Designing a nanobody against a bacterial AIG2-like protein

A surface that mixes charged side chains with aromatic and aliphatic ones poses a chemical problem: a binder must cover the greasy parts while repaying any polar group it pulls away from water. Here that surface belongs to a bacterial gamma-glutamylcyclotransferase AIG2-like domain-containing protein. All structures and binding effects below are predictions rather than measurements.

Target sequence: MKQYYLAYGSNLNLRQMEWRCPTAKAVGTAVIKDYELLFKGSKTGAYLTIEPKVGAEVPVAVWSVEPADEQRLDVYEGYPAFYYKAELDLPVRYFSGKTVARTAFVYIMHEERPLGLPSGSYVRTCLEGYRNFGFDESILLTALDNSRRVANESG

Starting nanobody: QVQLVQSGGGLVQAGGSLRLSCAASVRLSSINLIGWYRQAPGKQRELVADIDNGGSAAYADSGKGRFTISRDNAKNTVYLQMNRLKPEDTAVYYCHAFYFSDGPQHAWGQGTQVTVSS

The two are predicted to dock like this:
Amino acid sequence: MKQYYLAYGSNLNLRQMEWRCPTAKAVGTAVIKDYELLFKGSKTGAYLTIEPKVGAEVPVAVWSVEPADEQRLDVYEGYPAFYYKAELDLPVRYFSGKTVARTAFVYIMHEERPLGLPSGSYVRTCLEGYRNFGFDESILLTALDNSRRVANESG
Amino acid sequence: QVQLVQSGGGLVQAGGSLRLSCAASVRLSSINLIGWYRQAPGKQRELVADIDNGGSAAYADSGKGRFTISRDNAKNTVYLQMNRLKPEDTAVYYCHAFYFSDGPQHAWGQGTQVTVSS
């Protein structure tokens, strides 16, 4: 049975998703309202997540995934230890032109991790993904600027 | 941290077979996904096959039906059996491991040349 997956980070990158989830298909886009995009840290670097913030929005690609694709996503996301899964109901704008409400899952990093500075290569992968879907790149750059400000204030 | 040591490879006539080996410096149970990528001259590195900790394997279309990935947990080694080789399989083959150590980590083997002559 196919499921819908919301990608807001490096899995917006079409070449990456072709390799990670060969049976997944991008079917449209959506917006996660009242969430903000953040880079949060680990010893290996910072990676994208989303957390509640009234008035903010996060654009997402909507992928139709098979159970085997979800298993591979779980591996890449380090589920459940690094990211957990949540379900959202939201309108999906299909590339066909129609908009239909769908239940979809999304990976969210456990919130205790601090803001951190991502590697240049991770940012490039995510930025290519934004360009693939025509998303407003300022959303990604704002998340990066946020991490830079916190790093400067801590330093 | 994780080190991967490759062996196997070499020159083979079209239609022949090779088995590539990749020995890990840690138990395979600590590696979430392990497998093989390849890179031909002038091309991007591409997935060939991988296998997860639970034994589920995935294959790129280019080798599907001809290549088999397997693991030997006792030897901490994964194998890629490549049958009915074609000249377009000529590439450097890299073992790749994906694992978590307080975040995602990647390890790459040194690379093994596979050359398939027509």

Numbering runs sequentially along each chain, not by an antibody scheme. Each step mutates the parent sequence, the best nanobody so far. Target residues are labelled as such; all others belong to the nanobody, whose binding loops are CDR1, CDR2 and CDR3.

1. Q: Can a variant with Leu33Gly, Ser101Ile and Asp102Gln out-bind the starting nanobody?
A: No, it is predicted to fall short. Originally, Leu33 in CDR1 rests against target Tyr76, while in CDR3 Ser101 grazes target Thr44 and Asp102 forms a salt bridge with target Arg113. The variant cannot be placed reliably, so blaming the lost side chain or charge is an inference. The parent sequence stays.

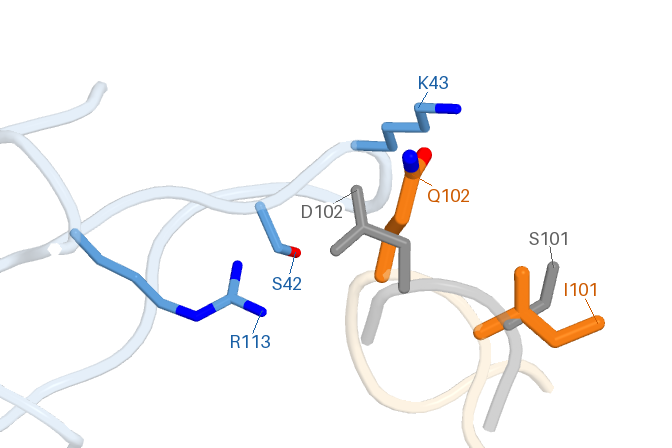
Asp102Gln and Ser101Ile overlaid on the parent pose near target Ser42, Lys43 and Arg113, with old side chains gray, new ones orange and target residues blue. In every panel, a dashed line is a polar contact in that particular model; a bond that most other predictions lack is treated as absent in the text.

2. Q: Is binding impaired by Ser101Ala and Asp102Trp?
A: Yes, predicted binding is impaired, and both are dropped. Asp102 lies against target Lys43 as well as pairing with target Arg113. A bulky, neutral indole probably suits these positive neighbors less well, although the variant's contacts are uncertain.

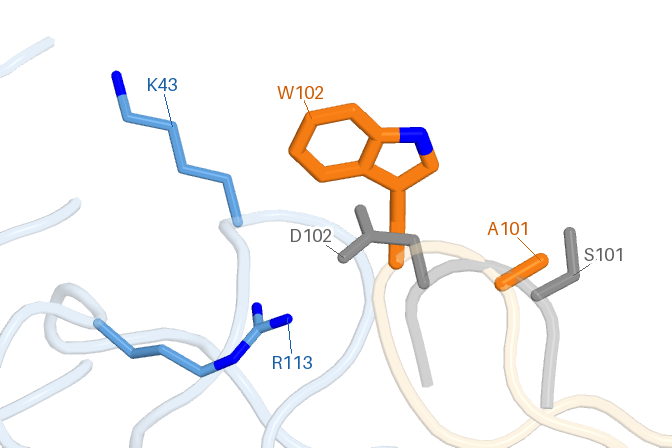
Asp102Trp and Ser101Ala beside target Lys43 and Arg113.

3. Q: Is Leu33Trp with Gly103Tyr an improvement or a regression?
A: A predicted regression, so neither is kept. Leu33 meets target Tyr76, and Gly103 in CDR3 skims target Ser42, Thr44 and Phe82. Large rings might crowd either spot, but there is no dependable model of the complex to show it.

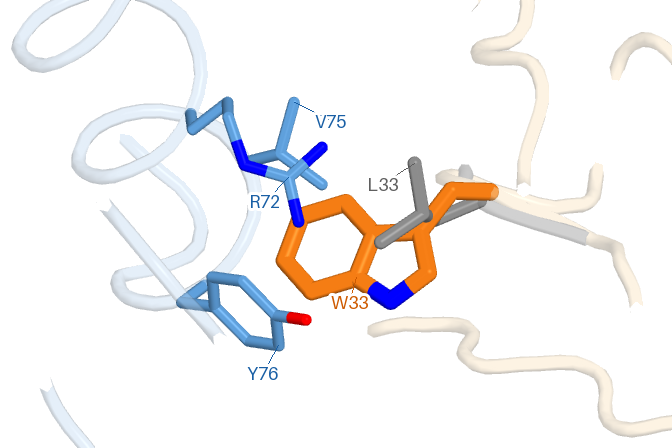
Leu33Trp overlaid on the parent pose near target Arg72, Val75 and Tyr76.

4. Q: What would you predict for target engagement after Leu33Trp, Phe100Leu and Ser101Asp?
A: Probably weaker engagement, which leaves the parent sequence in place. The ring of Phe100 in CDR3 covers target Glu77, Gly78 and Phe82, and leucine offers less flat surface. Tryptophan at 33 is also a suspect again, but the binding geometry is unresolved and no mutation can be singled out.

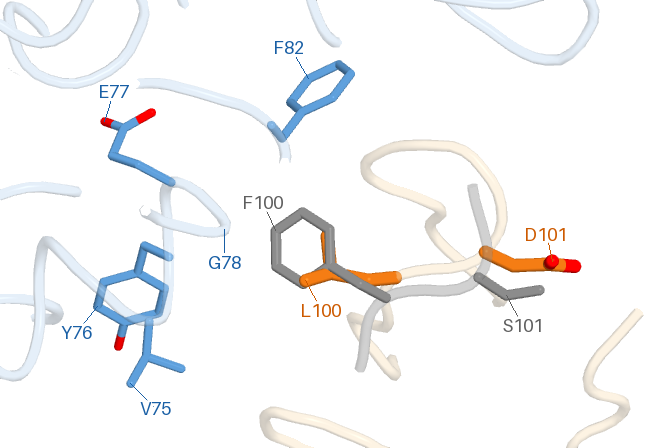
Phe100Leu and Ser101Asp with target Glu77, Gly78 and Phe82.

5. Q: What consequence do Ala58Val and Gln105Glu have for binding?
A: Predicted binding becomes far stronger, and both enter the parent sequence. In CDR2, Ala58 hardly reaches target Arg72, whereas the branched valine settles against it. Glu105 in CDR3 touches target Thr44 as glutamine does, and the Asp102 backbone gains a hydrogen bond to target Arg113. Better packing and added negative charge near a basic surface may both contribute.

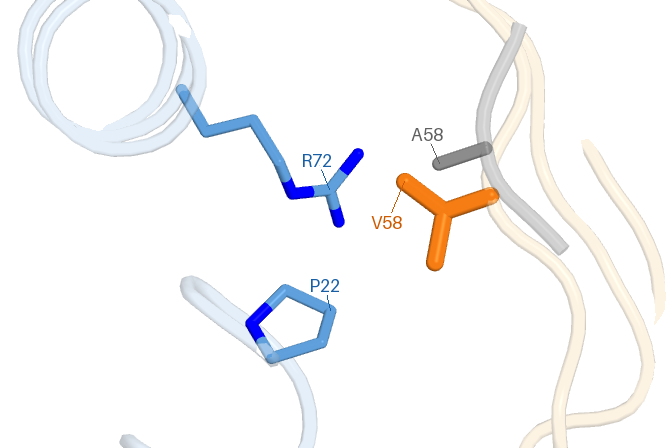
Ala58Val with target Pro22 and Arg72.

6. Q: Do Leu33Ile and Phe100Val leave binding increased, decreased or unchanged?
A: Greatly decreased, by prediction; both are discarded. In the parent sequence, Leu33 and Phe100 share target Tyr76, and Phe100 extends across target Glu77, Gly78 and Phe82. Valine is probably too short to span this patch, and isoleucine branches differently from leucine, but no trustworthy pose emerges to check either idea.

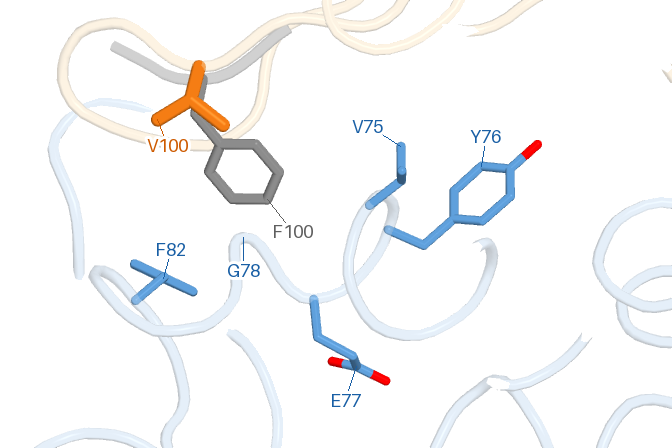
Phe100Val overlaid on the parent pose near target Tyr76, Glu77, Gly78 and Phe82.

7. Q: Can a variant with Asp50Asn, Gly103Glu and Pro104Thr out-bind the parent sequence?
A: No, it is computed to fall far short and is set aside. Asp50 in CDR2 makes a salt bridge with target Arg72, which neutral asparagine cannot reproduce. Pro104 leans on target Tyr47 and Phe82, its backbone hydrogen-bonding to target Thr44. Replacing both glycine and proline could also reshape CDR3, though the new arrangement is uncertain.

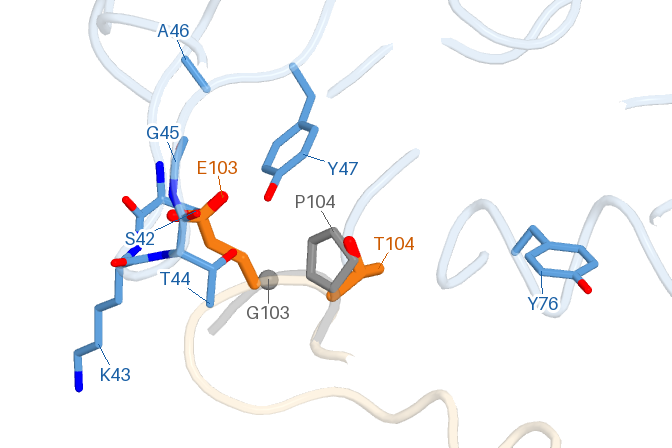
Pro104Thr and Gly103Glu overlaid on the parent pose near target Ser42, Thr44 and Tyr47.

8. Q: Is binding impaired by Asn32Gln, Asp102Asn and Pro104Val?
A: Yes, severely in the prediction, so none is retained. Asn32 in CDR1 only brushes target Val75, whereas Asp102 bonds to target Arg113 and the backbone of target Lys43. Asparagine keeps aspartate's size without its charge, and valine lacks proline's constraining ring. Either loss could matter; the variant has no reliable placement to distinguish them.

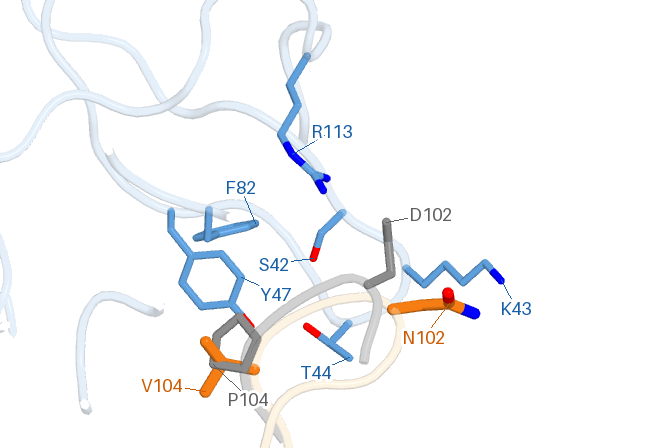
Asp102Asn and Pro104Val overlaid on the parent pose near target Lys43, Tyr47, Phe82 and Arg113.

9. Q: Is Asp50Tyr an improvement or a regression?
A: A large predicted regression, and Asp50 stays. Tyrosine gives up the salt bridge with target Arg72, instead touching target Trp19 and hydrogen-bonding to target Tyr76. Asn32 and Leu33 also gain contacts with target Val75. These additions apparently cannot repay the lost charge pair or the cost of accommodating a ring.

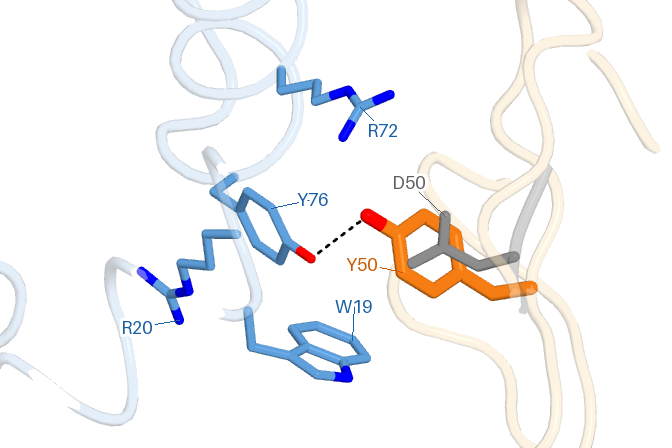
Asp50Tyr among target Trp19, Arg20, Arg72 and Tyr76.

10. Q: How would you expect Gly54Ser, Phe100Trp and Ser101Asp to affect engagement?
A: Stronger engagement is predicted, and all three are carried forward. Trp100 covers the same patch as phenylalanine and, with an indole NH to offer, adds a hydrogen bond to the backbone of target Val75. Position 101, previously unengaged, now forms a salt bridge with target Lys43, while position 54 in CDR2 makes no lasting contact either way. The Asp102 backbone switches its bond from target Arg113 to target Lys43, Leu33 gains target Val75, and Pro104 leaves target Phe82. The credit cannot be apportioned.

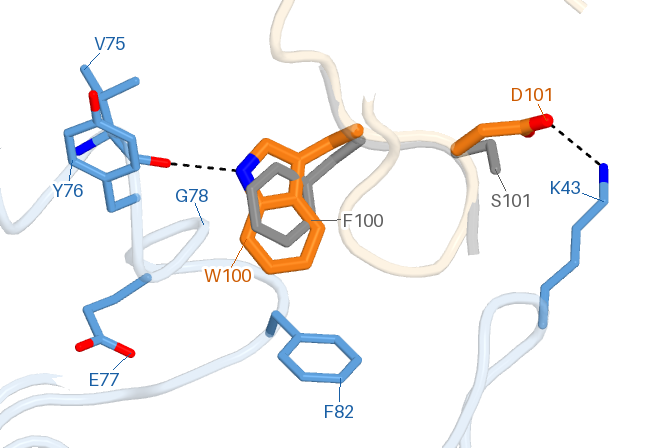
Phe100Trp and Ser101Asp with target Lys43, Val75, Tyr76 and Phe82.

11. Q: What does Asp52Ile do to binding?
A: Modelled binding becomes stronger, and Ile52 is kept. Aspartate at this CDR2 position has no consistent partner, whereas isoleucine nestles against target Gln71 and Val75 on a helix. Burying nonpolar surface there plausibly explains the gain, even though Leu33 loses touch with target Val75.

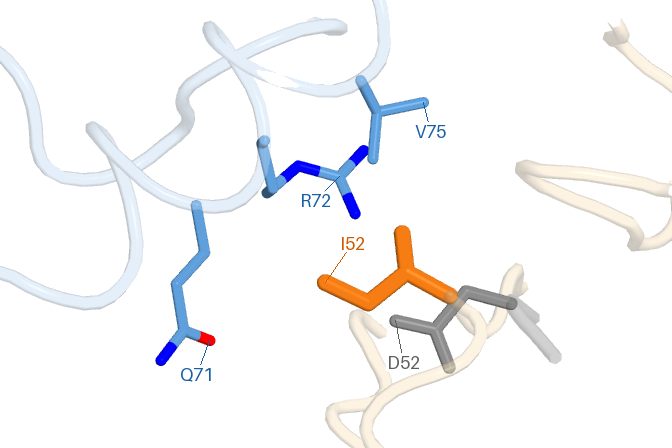
Asp52Ile beside target Gln71, Arg72 and Val75.

12. Q: Is binding increased, decreased or unchanged by Ser56His, Phe98Leu and Asp101Gly?
A: Increased, by prediction, and all three join the parent sequence. In CDR2, serine's glancing contact with target Gln71 gives way to histidine resting on target Ala68, and Ile52 now reaches target Arg72. In CDR3, Leu98 preserves phenylalanine's contacts with target Val75 and Tyr76, though Trp100 leaves the latter. Gly101 surrenders the salt bridge with target Lys43, which therefore seems dispensable, while the Asp102 backbone regains target Arg113. Which mutation helps most is unknown.

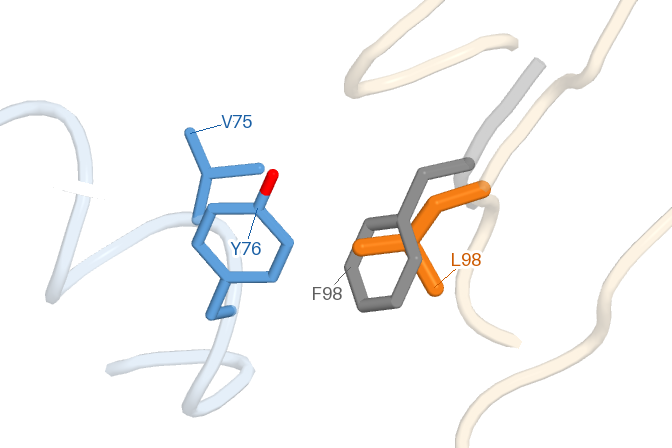
Phe98Leu beside target Val75 and Tyr76.

13. Q: Can a variant with Asn32Val, Leu98Thr and Pro104Phe out-bind the parent sequence?
A: No, its predicted binding is far weaker, and it is rejected. Asn32 lies at the fringe of the interface, but Leu98 covers target Val75 and Tyr76, and Pro104 meets target Tyr47. Threonine may be too small and polar, or phenylalanine too bulky; without a credible pose, both remain conjectures.

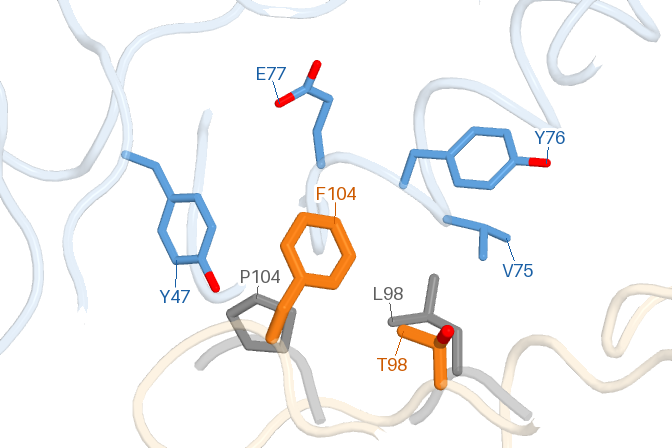
Pro104Phe and Leu98Thr with target Tyr47, Val75 and Tyr76.

14. Q: Is binding impaired by Trp100Val and Asp102Gln?
A: Yes, computed binding drops sharply, and neither is adopted. Valine loses tryptophan's hydrogen bond to target Val75 and its coverage of target Glu77, Gly78 and Phe82. Gln102 keeps its backbone bond to target Arg113 but loses the salt bridge and the bond to target Lys43. New contacts elsewhere, including a His56 hydrogen bond to target Arg72, apparently cannot compensate.

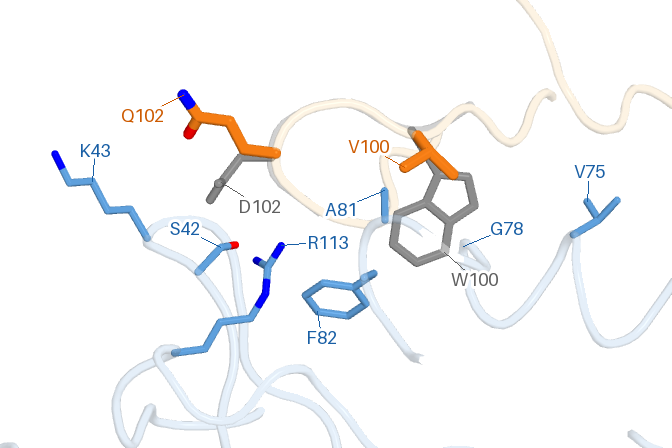
Asp102Gln and Trp100Val with target Lys43, Val75, Phe82 and Arg113.

15. Q: Is Pro104Ala an improvement or a regression?
A: A predicted regression, so proline remains. Alanine trades the contact with target Tyr47 for a backbone hydrogen bond to target Thr44. Farther away, Ala60 replaces Tyr37 against target Trp19, and His56 bonds to target Arg72. Proline's ring probably supplies both packing surface and loop rigidity.

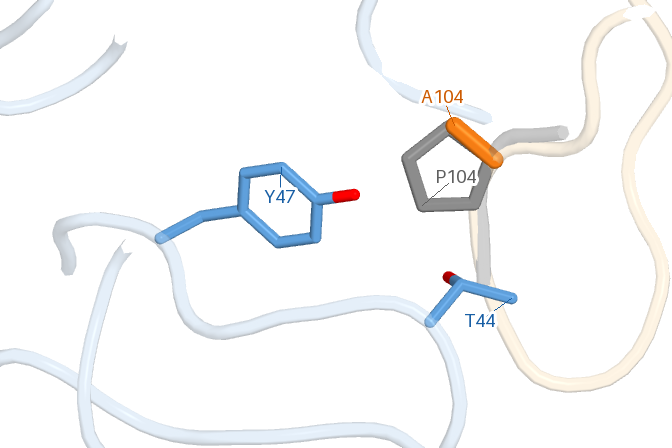
Pro104Ala beside target Thr44 and Tyr47.

The best design comes from step 12 and is predicted to bind far better than the start, with a confidently modelled interface. It carries Asp52Ile, Gly54Ser, Ser56His, Ala58Val, Phe98Leu, Phe100Trp, Ser101Gly and Gln105Glu.

Final sequence: QVQLVQSGGGLVQAGGSLRLSCAASVRLSSINLIGWYRQAPGKQRELVADIINSGHAVYADSGKGRFTISRDNAKNTVYLQMNRLKPEDTAVYYCHALYWGDGPEHAWGQGTQVTVSS

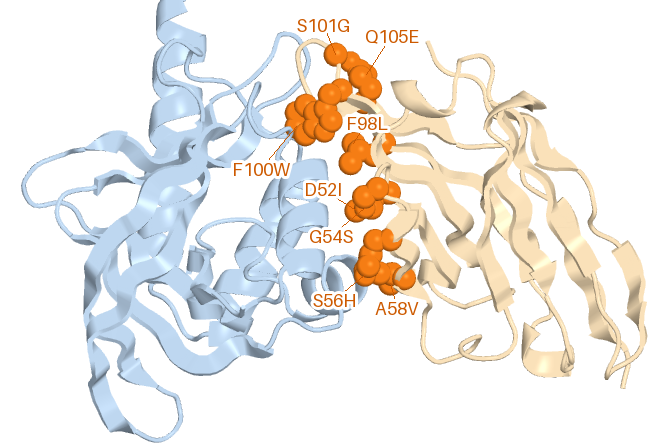
The whole final complex, with the target pale blue, the nanobody pale orange and side chains that differ from the start as orange spheres.

The predictions favor negative charge in particular places: Asp50 facing target Arg72, and Asp102 facing target Arg113. Along the target helix bearing Gln71, Arg72, Val75 and Tyr76, they favor medium-sized nonpolar side chains, supplied by the nanobody's Leu33, Ile52, Val58 and Leu98. In the final model, Ser54 also hydrogen-bonds to target Gln71, His56 meets target Ala68, and framework Tyr37 and Leu47 lie against target Trp19.

In CDR3, the predictions favor a broad aromatic at 100, with tryptophan offering a hydrogen bond as well, and proline at 104 against target Tyr47. Position 101 needs no side chain. They argue against neutralizing Asp50 or Asp102, shrinking residue 100, or replacing Leu33, Gly103 or Pro104. This advice is firmest at 50, 52 and 104, where mutations are tested alone; elsewhere it is inferred from combined changes.